# Minibinder design against a metal-binding protein from Eubacteriales

Target sequence: MMKIEEIIFRERENFNIHEYAFLKPADVIFSDEVRMFCEKNGCGMHGTSWACPPATGSVAECRKLCNKYKNAFIFSSVTKLESSYDIKGWRTARITHEAITDKVVKIFRREFKNPLILSTEGCTVCKKCSYPDNPCRFPDRMYPATEGFGILVMQQASLCNMKYNNGPETVTYFSMVFF

Starting minibinder: MEFIKKAVKKGYSSEELLDLYEEFLEEIEDMDEKEYAKYYRELEKIAENFKPTSKNEAVAVLLYKMLVVLKYYISR

Predicted starting complex, target first:
Amino acid sequence: MMKIEEIIFRERENFNIHEYAFLKPADVIFSDEVRMFCEKNGCGMHGTSWACPPATGSVAECRKLCNKYKNAFIFSSVTKLESSYDIKGWRTARITHEAITDKVVKIFRREFKNPLILSTEGCTVCKKCSYPDNPCRFPDRMYPATEGFGILVMQQASLCNMKYNNGPETVTYFSMVFF
Amino acid sequence: MEFIKKAVKKGYSSEELLDLYEEFLEEIEDMDEKEYAKYYRELEKIAENFKPTSKNEAVAVLLYKMLVVLKYYISR
């Protein structure tokens, strides 16, 4: 059992990690079709930042990058909402998940050189991203979106015995670390 | 919403699913955050009961992408 597994097991409740798994990069589920839908720019983020396609490269390039690492880690957070439609709580949940991810990232960066960190949705570090004209201003704080890498998080969670949905008055978010 | 229920039952090609995704984007274009949340919860129920197979893998991707888009629009 790796030292990082012991650290995560010990710290999981302090970080408010809901569920987690360690896996091999070869077991990560990529789909070209995830990228196909992303190119329709449904969320408005395509081509607007270093954290989203096309800046993140093709799915084949993303898969190759992930497979340069020996191990992968996936975790979830679950935030309880006041109701199924609690928009303010939902926004708070997104902020809370990024804070949890930052704590997890600090541990992995202490233990490993240059881990790859993927979070969810777009990067929110800068008011206006420097993409494409200039390099990312805060490369240590920019986490590419798992969805933008073409990873099927819903099926990935199922393969890892993790729940994608944790009830109608909750919201669940995922992040991944390759190390 | 009716198109995704049909897709879950029938299975579609990737090209057909792109058309359905564009219909989805048009459908939500004028929604507010509460309407996004209502749509998300209905879609969540469909996704929970959906069992992906090799024949309907593309529908699983569409469901996932719709959920991601809605979550983003709710939280932005």

All structures, and the effect of every sequence change, were predicted by computer rather than measured.

## E44H and E48T

With E44H and E48T, predicted affinity was far lower than for the starting design. Both new side chains, on binder helix 3, hydrogen-bonded to target N165, which the glutamates had only touched. Nearby, however, binder R41 lost its contact with target W90 and its bond to the T170 backbone, which may have outweighed the gains.

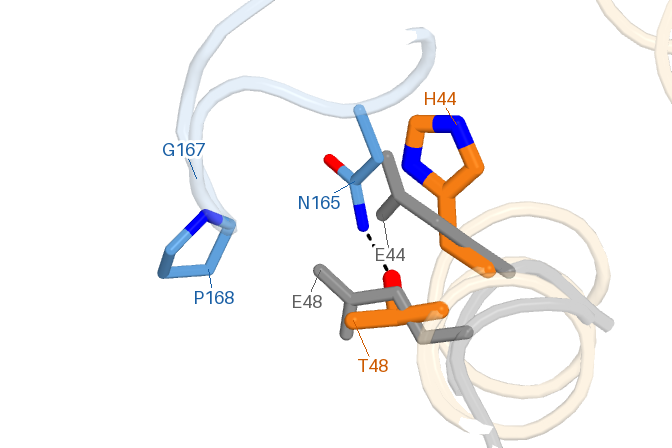
E44H and E48T beside target N165, G167 and P168, with old side chains gray, new ones orange and target residues blue. These views use one predicted model apiece and draw its polar contacts as dashes; the text follows the consensus of the predictions, so the two can differ.

## S14D and E44D

S14D with E44D was expected to hurt, so the starting design remained the current lead. On helix 2, S14 had hydrogen-bonded to target E33, whereas aspartate put a negative charge beside that acid and probably repelled it. D44 bonded to target N165, but binder R41 lost its bond to the target's S84 backbone.

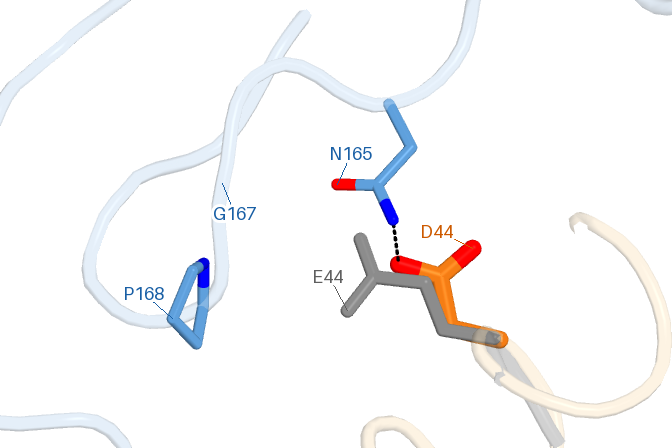
E44D with target N165, G167 and P168.

## I74Y and S75K

Predicted affinity fell with I74Y and S75K, at the end of helix 4. I74 had rested against target W90, while the larger tyrosine met I87 instead. S75 had touched target R94 and hydrogen-bonded to E121; lysine only grazed R91. Binder R41 also left W90, suggesting a poorer fit around that tryptophan.

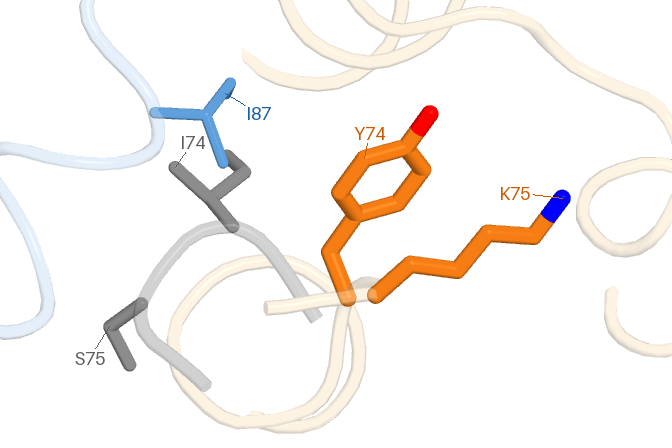
I74Y and S75K near target I87, with the old binder overlaid on the new pose.

## L18E and K65M

L18E with K65M was expected to help, and this mutant became the current lead. On helix 2, E18 gave up leucine's contact with target F37 but formed a salt bridge with K40. On helix 4, M65 kept lysine's contacts with target F37 and C38 and added V34. An uncharged side chain plausibly suited that hydrophobic patch, though the two changes were not tested separately. Binder Y40 also gained a hydrogen bond to target N165.

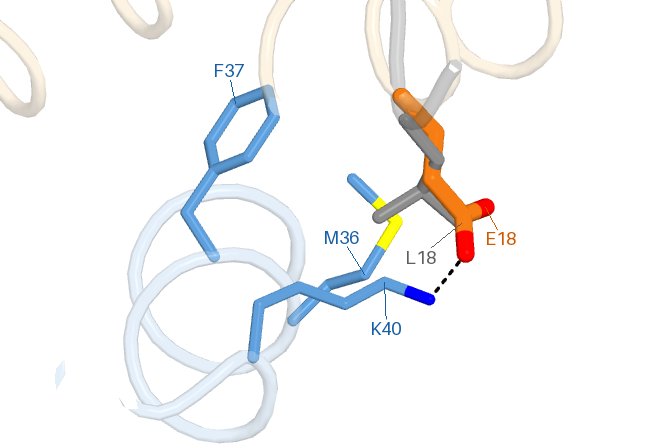
L18E with target M36, F37 and K40.

## E48A and I74R

The E48A, I74R mutant had lower predicted affinity than the current lead. Alanine lost the contact with target N165. Arginine left target W90 and only brushed I87, and binder R41 again lost W90. The resemblance to I74Y suggested that a compact hydrophobic residue fitted best at 74.

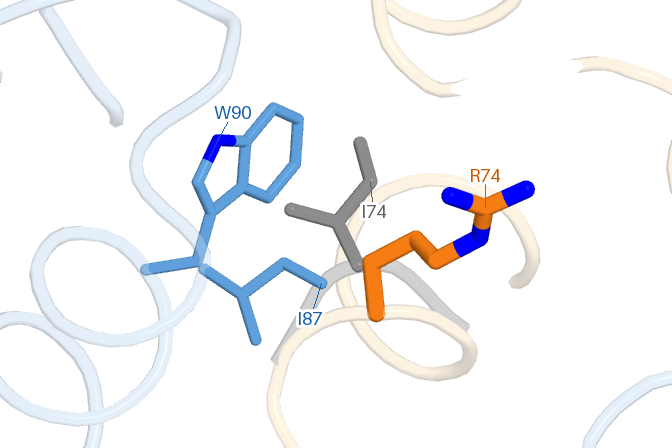
I74R with target I87 and W90.

## L17M and L62I

L17M and L62I left predicted affinity about the same and were not kept. Residue 17 still only skimmed target F37, and I62 lay against that ring as leucine had, as one might expect of conservative changes. The salt bridge from binder E18 to target K40 disappeared at no evident cost.

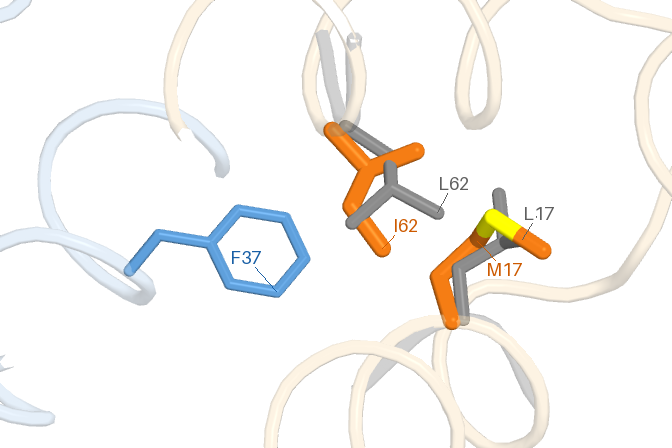
L17M and L62I around target F37.

## V68Y and S75H

V68Y with S75H was expected neither to help nor to hurt. On helix 4, tyrosine extended valine's contact with target E147 to C43 and E121. H75 kept serine's bond to target E121, reached W90 and took over the backbone bond to R91 from binder R76. The extra contacts brought no predicted gain, and the current lead stayed.

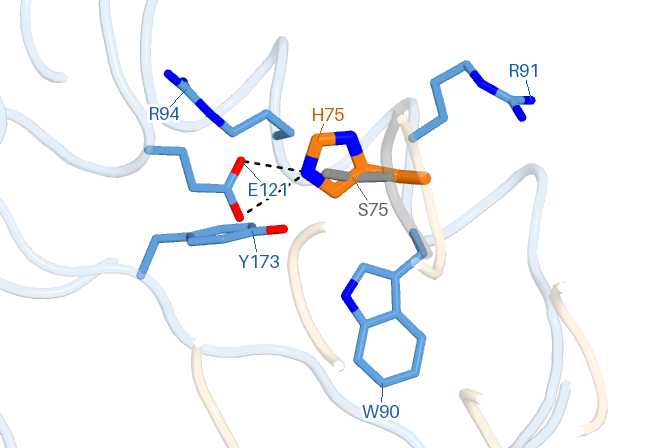
S75H with target W90, R91, R94, E121 and Y173.

## R41H and R76W

Predicted affinity dropped with R41H and R76W. The long arginine at 41 had hydrogen-bonded to the backbone of target S84, P168 and T170 while lying against W90. The shorter histidine lost T170 and W90. At the binder's C-terminus, W76 traded a backbone bond to target R91 for contacts including M45, R94 and E121, which apparently did not compensate.

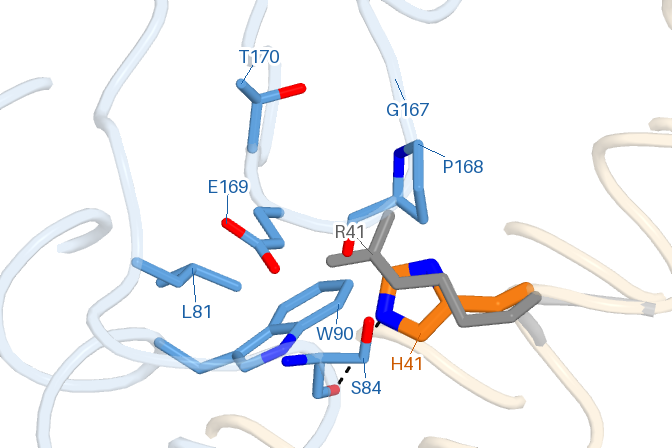
R41H with target S84, W90, P168, T170 and nearby residues.

## L25F and K71L

L25F with K71L was expected to hurt badly. The mutant could not be placed reliably on the target, so its contacts were unknown. Previously, L25 had sat against target G42, where a ring may have been too bulky. K71 had touched target Y173 and hydrogen-bonded to the T172 backbone, a bond that leucine's side chain cannot make.

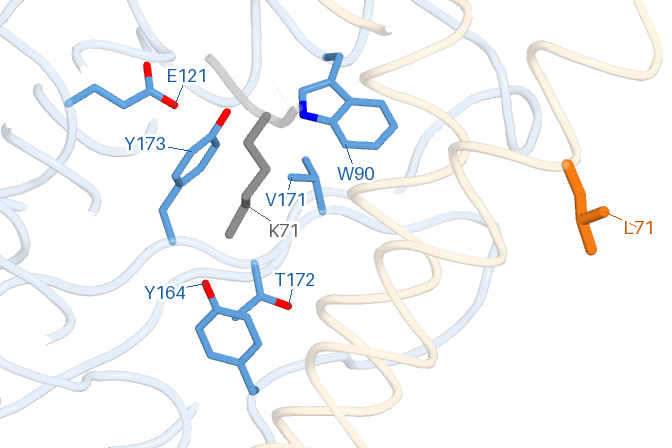
K71L, overlaid on the earlier design's pose, near target W90, T172 and Y173.

## L17Q and S75L

Predicted affinity held steady with L17Q and S75L, and neither was retained. Q17 touched target F37 and hydrogen-bonded to E33, while binder S14 lost its own bond to that acid. L75 lay against target R91, R94 and E121 without serine's hydrogen bond, which therefore seemed dispensable.

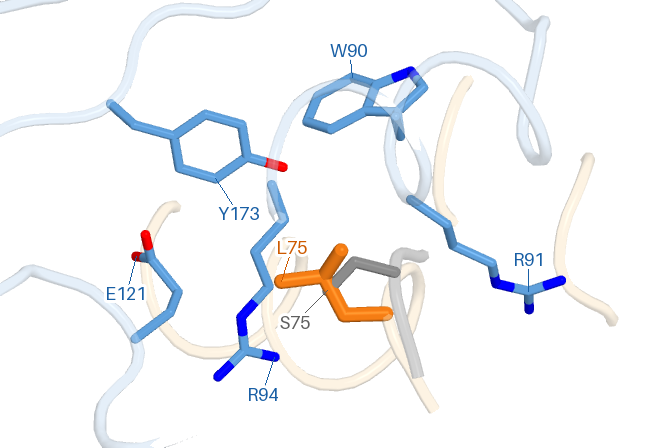
S75L with target W90, R91, R94, E121 and Y173.

## E44Q and Y64Q

E44Q and Y64Q made little difference to predicted affinity, leaving the current lead in place. On helix 4, Q64 lost tyrosine's contacts with target V34 and Y164, but its amide extended the backbone bonding from target I151 to V153 and M154. Q44 bonded to the target's G167 backbone, while binder Y40 lost its bond to N165 and R41 left S84. Gains and losses may have cancelled.

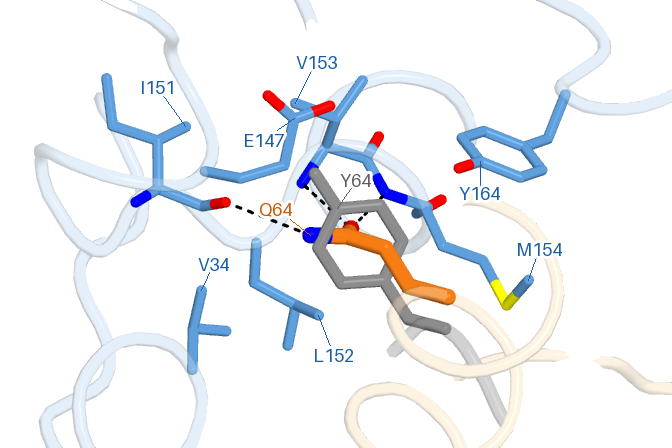
Y64Q with target V34, I151, V153, M154 and Y164.

## E48R and Y64R

Predicted affinity was much lower with E48R and Y64R. R48 had only faint contact with target N165, and binder Y40 lost its bond there. R64 made a salt bridge with target E147 and a hydrogen bond to Y164, but lacked tyrosine's bond to the I151 backbone. Burying a charge among target L152, V153 and M154 may have been costly, although E48R could also have been responsible.

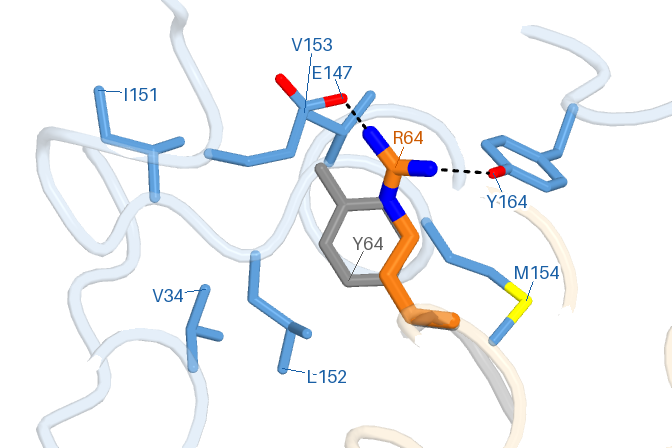
Y64R with target E147, L152, V153, M154 and Y164.

## V61A and Y73W

V61A and Y73W raised predicted affinity, and both were carried into the current lead. Alanine kept valine's contacts with target E33, V34 and F37, losing L152. Like tyrosine, W73 touched target C43 and hydrogen-bonded to the G42 backbone. Binder T53, A58 and L63 newly engaged target Q155, E33 and M154, respectively, although Y64 lost its bond to I151. The smaller residue at 61 may have let helix 4 settle closer.

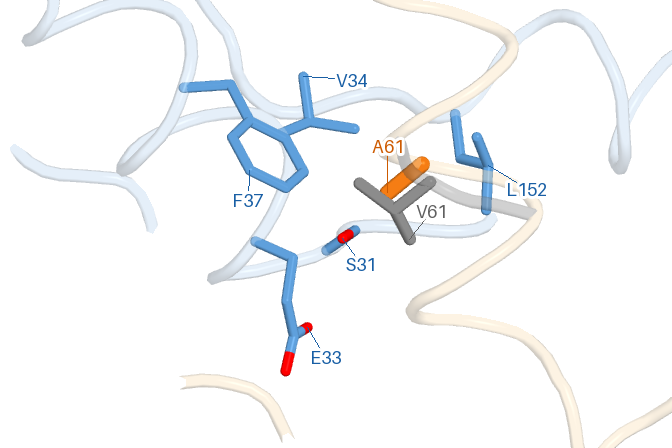
V61A with target S31, E33, V34, F37 and L152.

## E18V and S75Q

No real shift in predicted affinity came from E18V and S75Q, so both were left behind. V18 exchanged target M36 and the K40 salt bridge for F37, again suggesting that the bridge was optional. Q75 preserved serine's bond to target E121 and added contacts with W90 and R91.

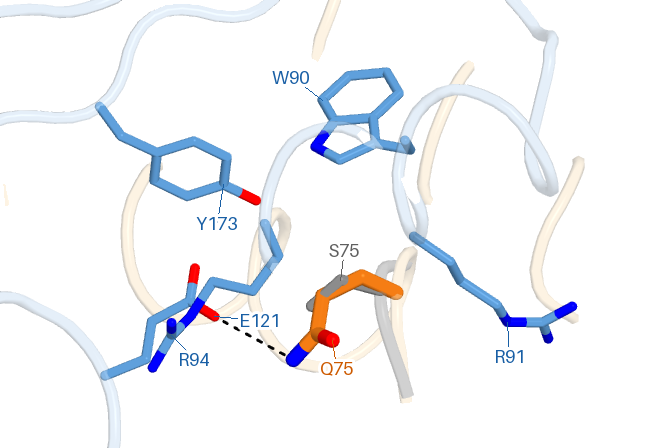
S75Q with target W90, R91, R94, E121 and Y173.

## L62F and Y64Q

The L62F, Y64Q mutant had higher predicted affinity and took over as the current lead. F62 replaced leucine against target F37, putting one aromatic ring against another. Q64 again bonded to the backbone of target I151, V153 and M154, this time replacing a tyrosine that had no such bond. Since Y64Q had been neutral alongside E44Q, the gain could have come from F62, the altered background or the absence of Q44.

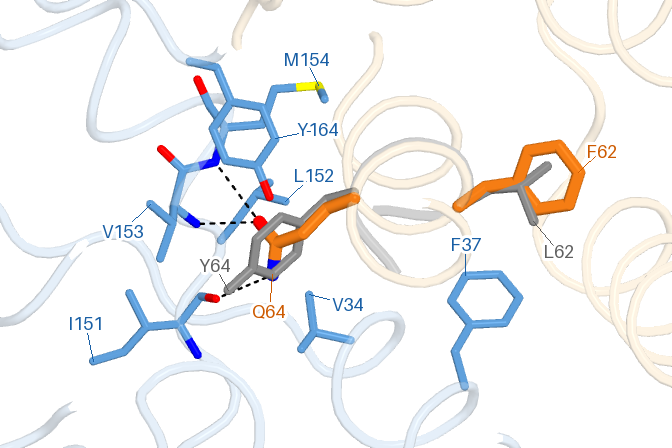
L62F and Y64Q with target F37, I151, V153 and M154.

## E33A and Q64M

E33A with Q64M was expected to have little effect and was not adopted. On helix 3, binder A33 still touched target I87 but lost the salt bridge with R91. M64 gave up glutamine's backbone bonds and gained contact with target V34 and Y164, so hydrophobic packing seemed able to stand in for hydrogen bonding here.

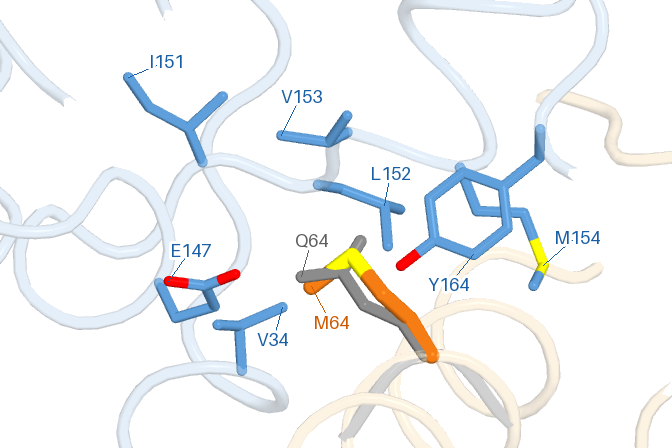
Q64M with target V34, L152, V153, M154 and Y164.

## K71Y and Y72V

K71Y and Y72V were expected to hurt. Y71 touched target V171 and Y173 but lost lysine's contact with W90 and its bond to the T172 backbone. V72 met the same target residues as tyrosine (C43, M45 and E121) with a smaller side chain. Together with the K71L mutant, this pointed to a need for lysine at 71, without isolating it.

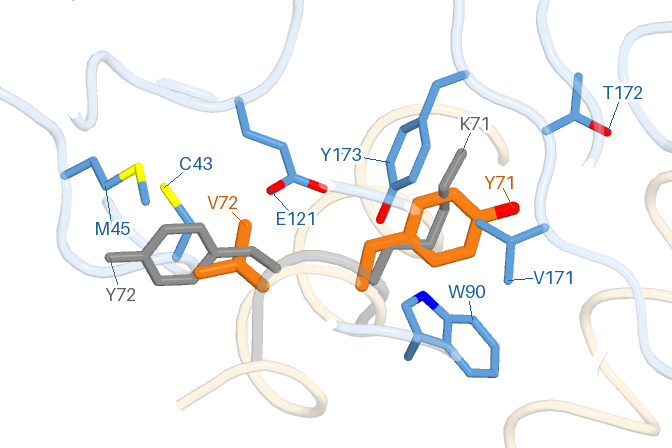
K71Y and Y72V with target C43, M45, W90, E121, T172 and Y173.

## Final design

The best design carried L18E, V61A, L62F, Y64Q, K65M and Y73W. Its predicted affinity was far higher than the starting design's, and its interface was modelled with confidence.

Final sequence: MEFIKKAVKKGYSSEELEDLYEEFLEEIEDMDEKEYAKYYRELEKIAENFKPTSKNEAVAAFLQMMLVVLKYWISR

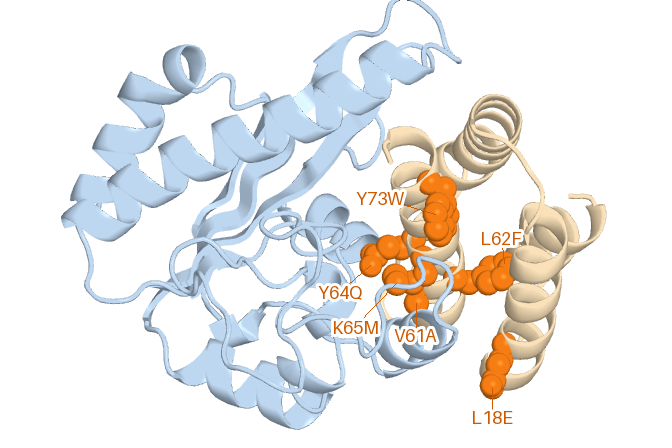
The final complex, with the target pale blue, the binder pale orange and side chains that differ from the start as orange spheres.

## What the target wants from a binder

Because changes came in pairs, preferences at single positions remained inferences. The predictions favored hydrophobic residues on helix 4 against target V34 and F37: small at 61, aromatic at 62 and methionine at 65. Binder 64 accepted glutamine, methionine or tyrosine, all uncharged, against target L152 and V153. Tryptophan suited binder 73, beside target G42 and C43.

The predictions also favored keeping binder R41 and K71, whose long side chains reached target backbone at S84, P168, T170 and T172, and the compact I74 against target W90. Binder 17, 18 and 75 were more tolerant, and the salt bridges from binder E18 and E33 appeared dispensable.

Changes to avoid, on these predictions, were an acid at binder 14 beside target E33, arginine at 64, and tyrosine or arginine at 74. Every mutant that replaced binder E48 also had lower predicted affinity, though its contacts did little to explain why. New hydrogen bonds or salt bridges were no guarantee of a predicted gain, particularly when neighboring residues lost their own contacts.